Scientist: How does a helical minibinder grip a surface where exposed tyrosines, leucines and phenylalanines lie among charged groups? That is the problem posed by this type IV restriction endonuclease Mrr domain-containing protein from an unclassified Richelia.

The target sequence, possibly a single domain, is: MLEVKNNYYLIADEYGTPELKISNLLRAFSSCPQKLGEGYKEVGLGLFTDEPQLSFLDFYLKQGEKLIIGEIRNYPVLNLDVATSIQEELKVSMQEANAQEAILIVPSIVSTEIQDYLKQHNIIVWDIEDIQVIEEIRNNLIKETVPIQQLAHA

The starting binder, our first parent, is: SERKKEKKERKIMFLIVFTLILLMEKVQRKLENEDEDNEELEEILEDLEDLFFEVVDIVRAGNYDEDKSIEILESIYKIAEAL

Backbone model:
């Protein structure tokens, strides 16, 4: 007797941490990185890479030959003190990875002032509103694969 | 250094979570493709699900431990050999 299938990714999202949920979200774009942004040819989690210099990162993107490093931080508030600290950390990480740009994912609302500060240091913030848009894109990918059964009835 | 150690341990557990999900999906696909019940595959799936819930609990609690990670990886290896 077959049982109702579990959606294991949904379970991990619901019972895990924000970092696990966001990592799972990014993993879903590994087969279609261009859906995450124009010109992206690879989206990868550091934990899955064969490149030792990238394995320390939470994630990375490749746009042509350009490497963009990624970090996920569950800050309840990203104020200037925290932003200064992470900016200094990411500057070192960019140098070590030979990257000129970084993305910082923060699952909270981040003020325009803080986003502008980090952008001056080549750090692009994806806050909770950006994450929600990315989730909608992932959900639409799932919907695009469902209609085959409807066509089979014709 | 302590922060780097915790980040490494977190990443290992995330790797284990994703490995378990891939294995469970593989077993589910095998079960869907069979005409009859397969008690061996159903037992394998139950064993994988037990490990999966244990690992997700560890991730939620933040109770990372290298010895536990090795024990879980050994359990996964043994289950995967049956596939």
């Amino acid at each position: 007797m077959l049982e109702v299938k579990n959606n294991y990714y949904l379970i991990a999202d619901e019972y895990g941490t924000p970092e696990l949920k966001i990592s799972n979200l990014l993993r879903a774009f590994s087969s279609c990185p261009q859906k995450l942004g124009e010109g992206y040819k690879e989206v990868g989690l550091g934990l899955f890479t064969d490149e030792p210099q990238l394995s320390f990162l939470d994630f990375y993107l490749k746009q042509g030959e350009k490497l963009i490093i990624g970090e996920i931080r569950n800050y309840p508030v990203l104020n200037l003190d925290v932003a200064t600290s992470i900016q200094e950390e990411l500057k070192v990480s960019m140098q070590e990875a030979n990257a000129q740009e970084a993305i910082l994912i923060v699952p909270s609302i981040v003020s325009t002032e803080i986003q502008d500060y980090l952008k001056q240091h080549n750090i692009i913030v994806w806050d909770i509103e950006d994450i929600q848009v990315i989730e909608e894109i992932r959900n639409n990918l799932i919907k695009e694969t469902v209609p085959i059964q409807q066509l089979a009835h014709a | 250094s302590e922060r780097k150690k915790e980040k490494k341990e977190r990443k290992i557990m995330f790797l284990i979570v994703f490995t378990l999900i891939l294995l469970m999906e593989k077993v589910q696909r095998k079960l869907e493709n069979e005409d009859e019940d397969n008690e061996e595959l159903e037992e394998i799936l139950e064993d994988l699900e037990d490990l999966f819930f244990e690992v997700v609990d560890i991730v939620r609690a933040g109770n990372y431990d290298e010895d536990k990670s090795i024990e879980i990886l050994e359990s996964i290896y043994k289950i995967a050999e049956a596939l």

Colleague: Every structure and outcome here is computed, so a model's judgment of the interface stands in for an assay. Binder helix 1 runs from the target's charged Asp58 and Glu71 past its Leu20, Leu47 and Phe48 to Tyr9. Helix 2 lies along target Tyr8, Ile11 and Tyr15.

Scientist: What happens if the binder takes Phe18→Tyr in helix 1, with Asp35→Gly and Glu replacing Asp37 in the loop?

Colleague: Those replacements are expected to reduce affinity. Phe18 nestles among target residues including Tyr9, Leu20, Leu47 and Phe48, while neither loop residue makes a lasting contact. Burying a hydroxyl there may be costly, but the mutant has no reliable placement to inspect.

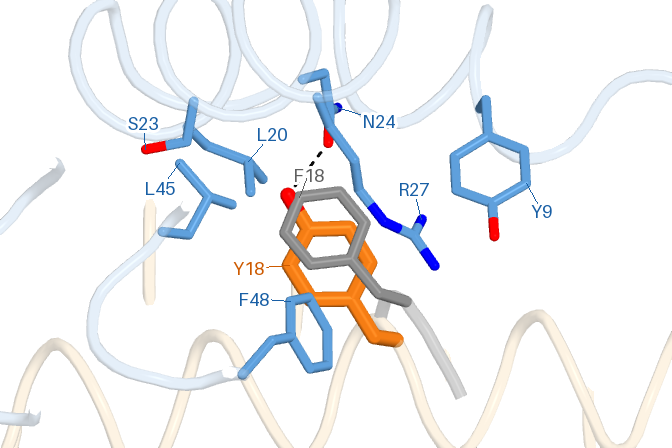
Phe18→Tyr near target Tyr9, Leu20 and Phe48, with the old side chain gray, the new one orange and target residues blue. Each close-up shows one of several predicted models, with close polar atoms joined by dashes; the text follows the consensus of the predictions, so the two can differ.

Scientist: What about Leu15→Phe, Glu25→Gln and Arg60→Pro?

Colleague: This mutant is inferior by the score, and its position is uncertain. In the parent, Leu15 meets target Leu47 and Phe48, Glu25 touches target Tyr9, and Arg60 hydrogen-bonds to the target's Tyr15 backbone. Proline cannot donate that bond and may distort helix 2.

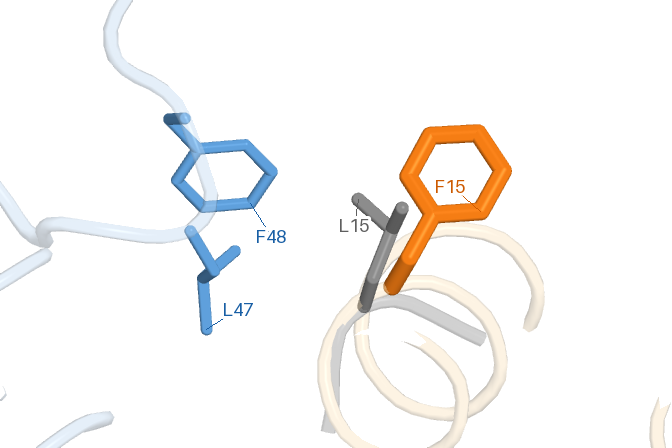
Leu15→Phe, overlaid on the parent's pose, beside target Leu47 and Phe48.

Scientist: And Lys4→Arg, Gln28→Glu and Leu31→Val, all in helix 1?

Colleague: They are predicted to be tolerated, with no real change. Arg4 gains a salt bridge to target Glu96, while Glu28 gives up glutamine's hydrogen bond to target Tyr8 and only grazes it. Gain and loss may cancel. Neither residue at 31 engages the target.

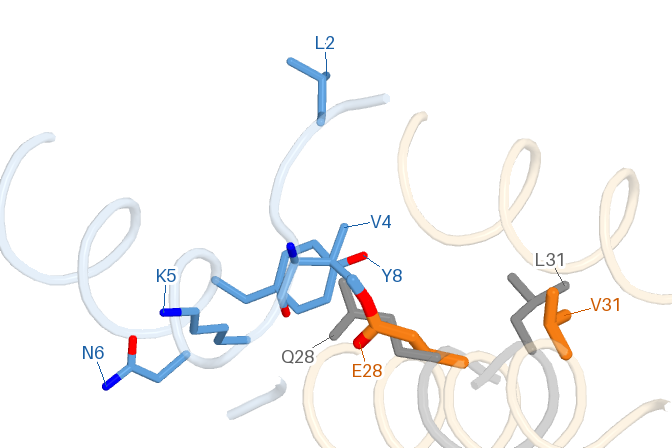
Gln28→Glu and Leu31→Val near target Val4, Lys5 and Tyr8.

Scientist: How do Phe14→Gln, Ile21→Tyr and Glu49→Tyr fare?

Colleague: A much weaker binder is expected, with no dependable pose. Phe14 ordinarily covers target Glu19 and Leu20, Ile21 sits against target Tyr8 and Tyr9, and Glu49 hydrogen-bonds to target Asn6 and Tyr8. Two added rings could crowd the target's tyrosines.

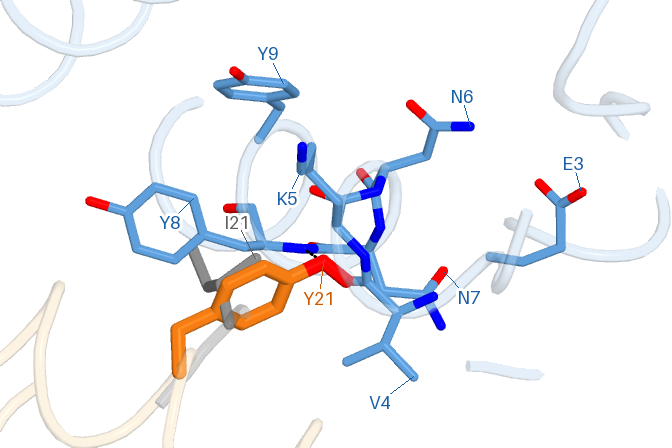
Ile21→Tyr beside target Tyr8 and Tyr9.

Scientist: Suppose we take Arg3→Lys, Phe52→Met and Arg60→Tyr.

Colleague: That is predicted to be severely damaging. Lysine keeps the charge that pairs Arg3 with target Glu89, but methionine removes the helix 2 ring resting on target Tyr8, Ile11 and Ala12. Arg60's backbone hydrogen bond is also at risk. The new contacts are unresolved.

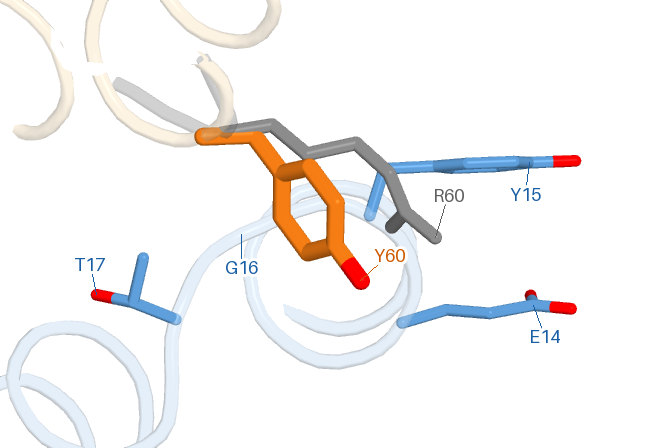
Arg60→Tyr, overlaid on the parent's pose, near target Tyr15 and Gly16.

Scientist: What do Leu15→Ala, Ile21→Phe and Phe52→Ala do?

Colleague: They are expected to reduce affinity sharply, and the model cannot seat the mutant convincingly. The alanines presumably leave hollows against target Leu47 and Ile11, which a larger side chain at 21 would be poorly placed to fill.

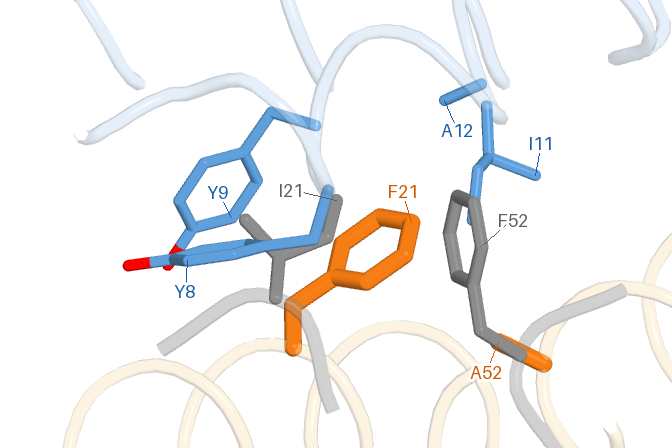
Ile21→Phe and Phe52→Ala near target Tyr8, Tyr9, Ile11 and Ala12.

Scientist: And Lys4→Ala, Phe14→Tyr and Phe52→His?

Colleague: The result is far inferior by the score, without a trustworthy pose. Lys4 has no stable contact to lose. Both phenylalanines become more polar, and histidine may be a poor cover for target Ile11 and Ala12, though this mutant cannot separate the effects.

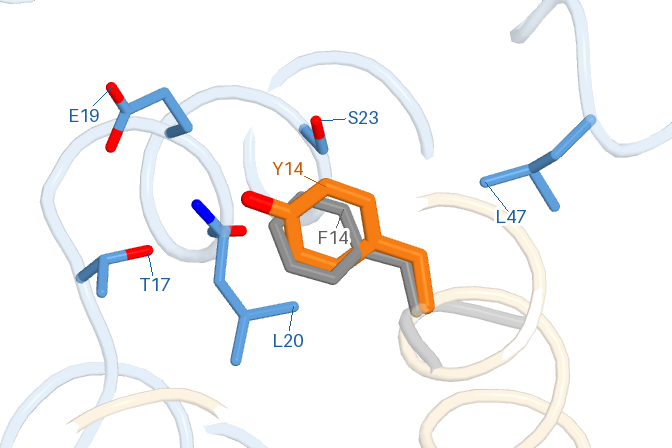
Phe14→Tyr, overlaid on the parent's pose, near target Glu19, Leu20 and Ser23.

Scientist: What of Arg3→Gln and Lys4→Ile, with Leu45→Gly in helix 2?

Colleague: Predicted affinity is about unchanged. Gln3 loses the salt bridge to target Glu89 but also escapes the like charge of target Arg73, perhaps an even trade. Ile4 makes no lasting contact, and Gly45 gives up only a glancing touch on target Tyr8.

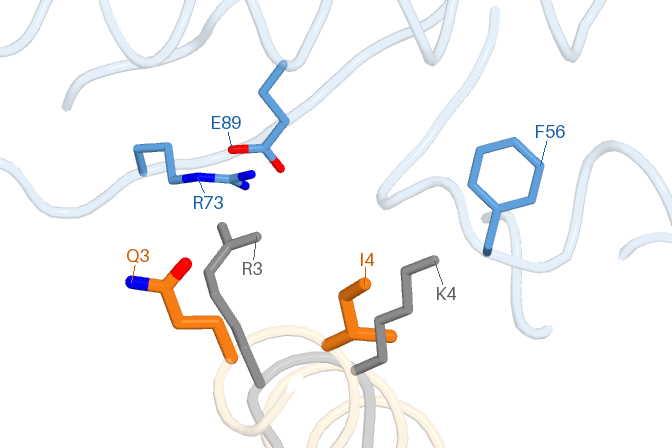
Arg3→Gln and Lys4→Ile near target Phe56, Arg73 and Glu89.

Scientist: How about Lys7→Glu, Glu32→Arg and Phe52→Tyr?

Colleague: These are predicted to be highly damaging, leaving the binding arrangement unclear. Lys7 in helix 1 pairs with target Asp58 and Glu71, which would likely repel glutamate. Arg32 puts a positive charge near target Lys5, and Tyr52 brings a hydroxyl to a largely nonpolar patch.

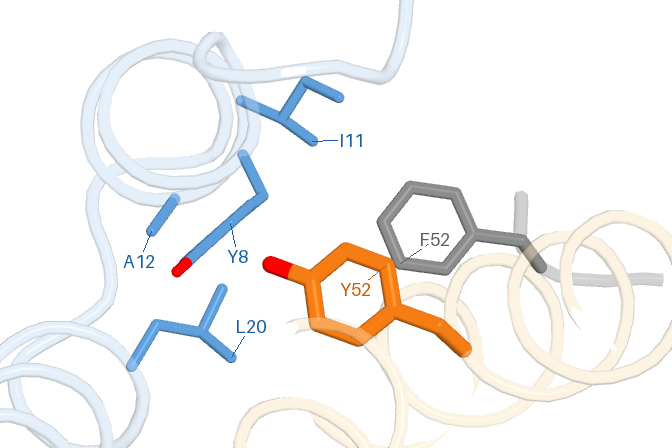
Phe52→Tyr near target Tyr8, Ile11 and Ala12.

Scientist: What follows from Lys8→Met, Glu25→Asn and Val56→Leu?

Colleague: They are expected to enhance affinity greatly, and this mutant becomes the parent. Met8 in helix 1 reaches target Phe56, where lysine made no steady contact. In helix 2, Leu56 meets target Ala12, whereas valine met Tyr15, and Val59 now touches target Thr17. Asn25 only brushes the target's tyrosines. Better nonpolar packing is a plausible cause, but no single replacement can claim it.

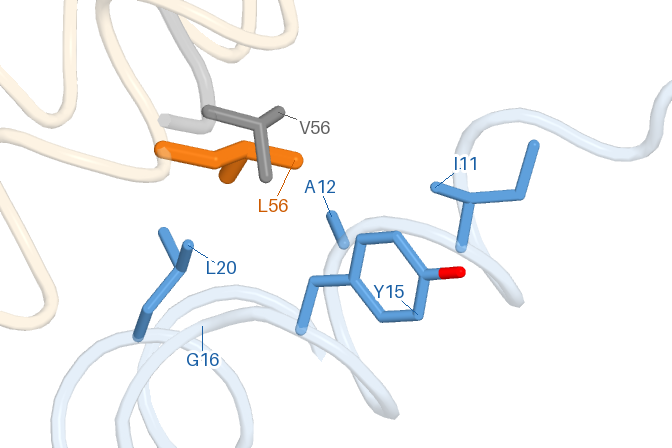
Val56→Leu near target Ile11, Ala12 and Tyr15.

Scientist: On that parent, what about Lys7→Asn, Ile21→Phe and Phe52→Val?

Colleague: The mutant is expected to be a far weaker binder, with no settled placement. Asparagine lacks the charge for Lys7's salt bridges and may not reach the target's Phe56 backbone, which lysine now hydrogen-bonds. The other two reshape the packing around target Tyr8.

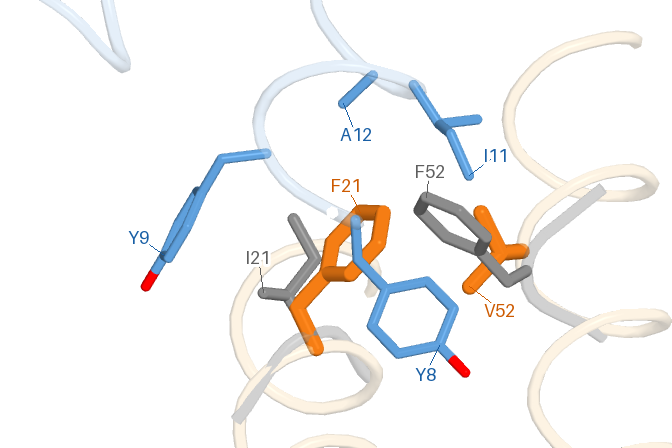
Ile21→Phe and Phe52→Val, overlaid on the parent's pose, near target Tyr8, Tyr9 and Ile11.

Scientist: And Lys4→Pro, Leu45→Lys and Val59→Phe?

Colleague: Heavy damage is predicted, and no pose is convincing. In this parent Lys4 pairs with target Glu96. Proline removes that charge and may disturb helix 1, while phenylalanine may be too bulky against target Thr17. Leu45 has little contact to lose.

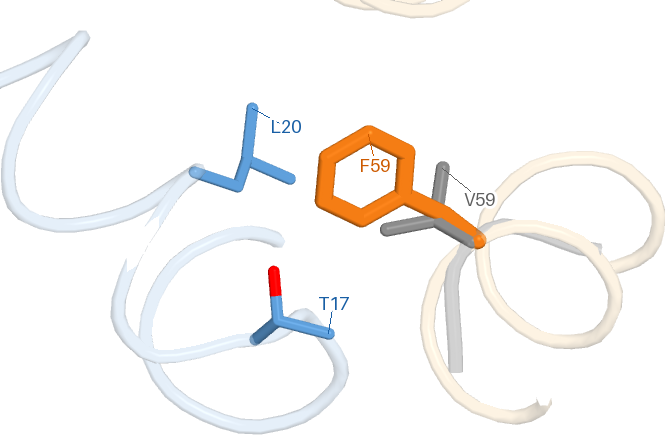
Val59→Phe, overlaid on the parent's pose, near target Thr17 and Leu20.

Scientist: What about Glu32→Thr, Phe52→Arg and Leu56→Tyr?

Colleague: By the score this is greatly inferior, and its contacts are uncertain. Threonine cannot keep Glu32's salt bridge to target Lys5. Arginine brings charge toward target Ile11, and tyrosine may overfill the space leucine occupies beside target Ala12.

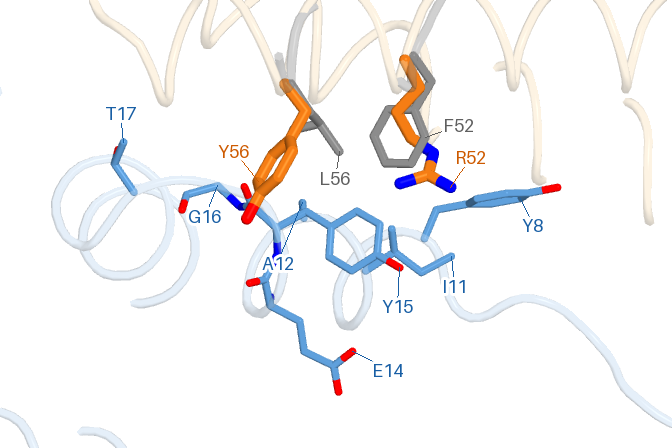
Leu56→Tyr and Phe52→Arg, overlaid on the parent's pose, near target Tyr8, Ile11, Ala12 and Tyr15.

Scientist: How do Lys7→Val, Ile21→Phe and Glu49→Lys compare?

Colleague: A large drop in affinity is expected, with the docking left in doubt. Valine offers nothing to the target's acidic pair, and lysine cannot accept hydrogen bonds as Glu49 does near target Asn6 and Tyr8. Phe21 may again be too large.

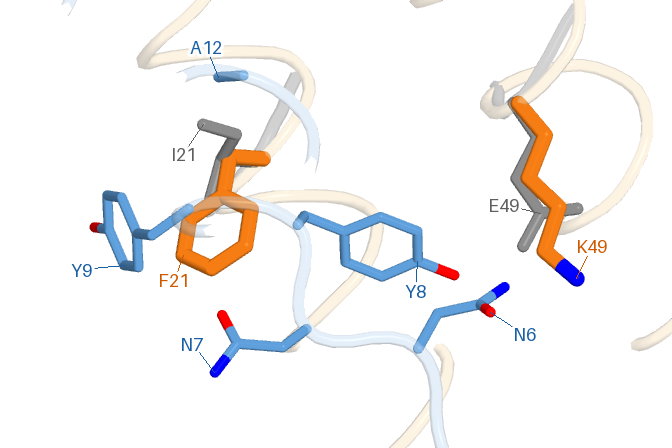
Ile21→Phe and Glu49→Lys, overlaid on the parent's pose, near target Asn6, Tyr8 and Tyr9.

Scientist: And Lys4→Arg, Lys11→Leu and Val59→Ile?

Colleague: The combination is predicted to be advantageous, so it becomes the parent. Arg4 keeps the salt bridge to target Glu96 and also leans on target Phe56. Leu11 in helix 1 retains contact with target Leu47 but loses lysine's hydrogen bonds to the backbone of target residues 55 to 57. Ile59 stays against target Thr17. Perhaps avoiding a partly buried charge repays the lost bonds, though the three are not separated.

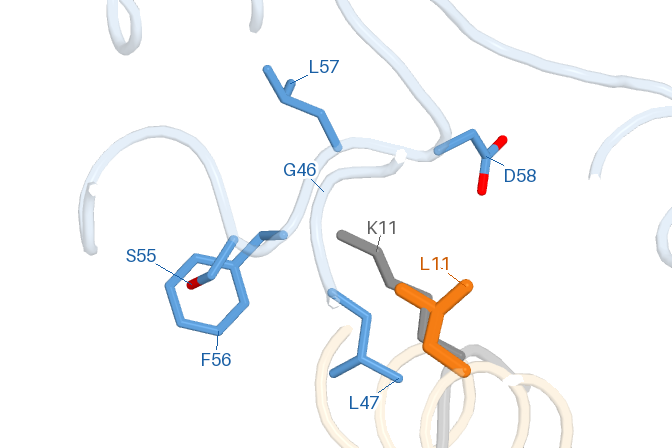
Lys11→Leu near target Leu47, Ser55, Phe56 and Leu57.

Scientist: What do Lys7→Arg, Met24→Phe and Phe53→Val bring?

Colleague: They are expected to give a much weaker binder that has no clear pose. Arginine preserves charge but may not fit where lysine meets the target's acids and backbone. Alternatively, Phe24 could crowd target Tyr8, which methionine touches, or Val53 could uncover target Ile11 and Tyr15.

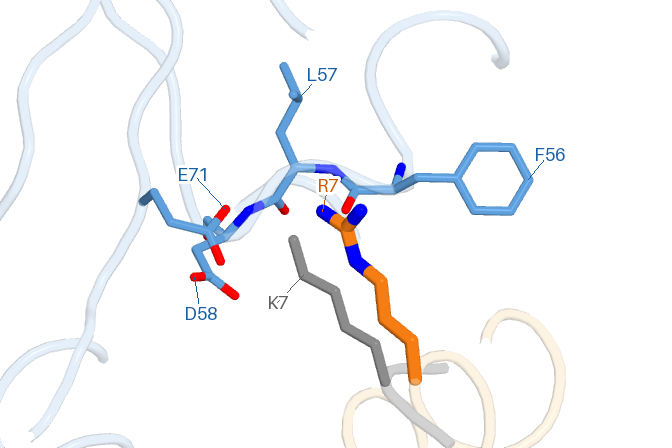
Lys7→Arg, overlaid on the parent's pose, near target Phe56, Asp58 and Glu71.

Scientist: What about Met13→Phe, Arg29→Glu and Gly62→Arg?

Colleague: This mutant is superior by the score and takes over as parent. Arg62, in the loop after helix 2, lies against target Thr17 and forms a salt bridge with target Glu19, where glycine had no stable contact. Positions 13 and 29 stay off the target, so Arg62 is the likeliest contributor, although indirect effects remain possible.

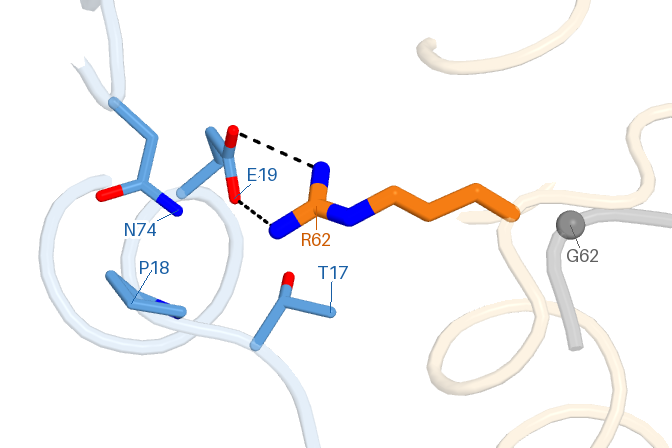
Gly62→Arg near target Thr17 and Glu19.

Scientist: And Lys7→Gln, Phe18→Ile and Ile21→Val?

Colleague: Those are expected to reduce affinity substantially. Gln7 hydrogen-bonds to target Glu71 but loses the salt bridges and the backbone bond. Ile18 still touches target Arg27 and Phe48, yet no longer reaches Tyr9, Leu20, Asn24 or Leu47. Val21 keeps isoleucine's partners, which suggests that the cost lies mainly at 7 and 18.

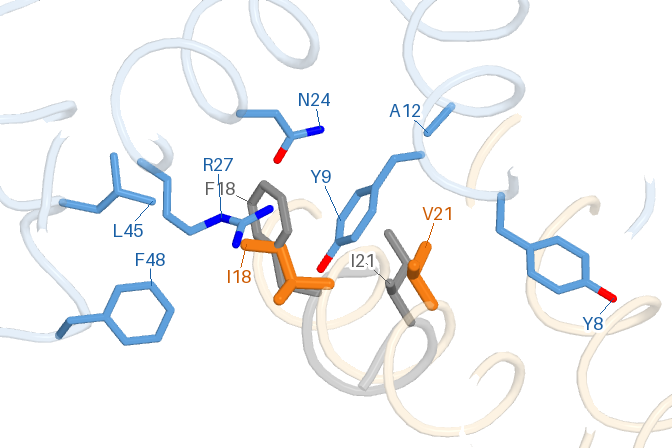
Phe18→Ile and Ile21→Val near target Tyr8, Tyr9, Arg27 and Phe48.

Scientist: How about Phe14→Tyr, Asp57→His and Arg62→Tyr?

Colleague: They are predicted to be tolerated, leaving the parent in place. Tyr14 keeps the ring's packing and adds a hydrogen bond to the target's Leu20 backbone. His57 in helix 2 loses aspartate's hold on target Tyr15, and Tyr62 trades the salt bridge with target Glu19 for a hydrogen bond. Tyrosine apparently fits at 14, casting suspicion on His52 in the earlier Phe14→Tyr mutant.

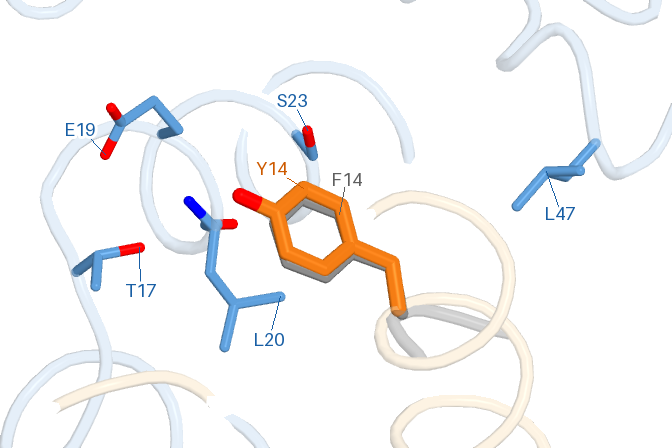
Phe14→Tyr near target Glu19, Leu20 and Ser23.

Scientist: Which design is best overall?

Colleague: The current parent, which is predicted to bind far more strongly than the start. It carries Lys4→Arg, Lys8→Met, Lys11→Leu, Met13→Phe, Glu25→Asn, Arg29→Glu, Val56→Leu, Val59→Ile and Gly62→Arg.

Its sequence is: SERRKEKMERLIFFLIVFTLILLMNKVQEKLENEDEDNEELEEILEDLEDLFFEVLDIIRARNYDEDKSIEILESIYKIAEAL

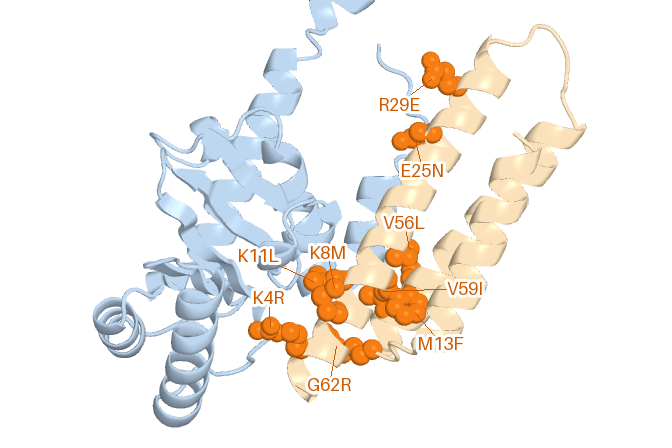
The final complex, with the target pale blue, the binder pale orange and side chains that differ from the start as orange spheres.

Scientist: So what does this target want from a binder?

Colleague: The predictions favor a nonpolar center bordered by complementary charges. On the binder, that means phenylalanine at 18 between target Tyr9, Leu20 and Phe48, phenylalanine at 52 over target Tyr8 and Ile11, isoleucine at 21, and an aromatic ring at 14. Aliphatic side chains at 8, 11, 15, 56 and 59 extend the packing. Lys7 suits target Asp58 and Glu71, while Arg4 and Arg62 reach target Glu96 and Glu19.

The predictions argue against replacing Lys7, Phe18 or Phe52, putting a ring at 21, or placing proline in the helices. Because the replacements always come in groups, each of these preferences is an inference.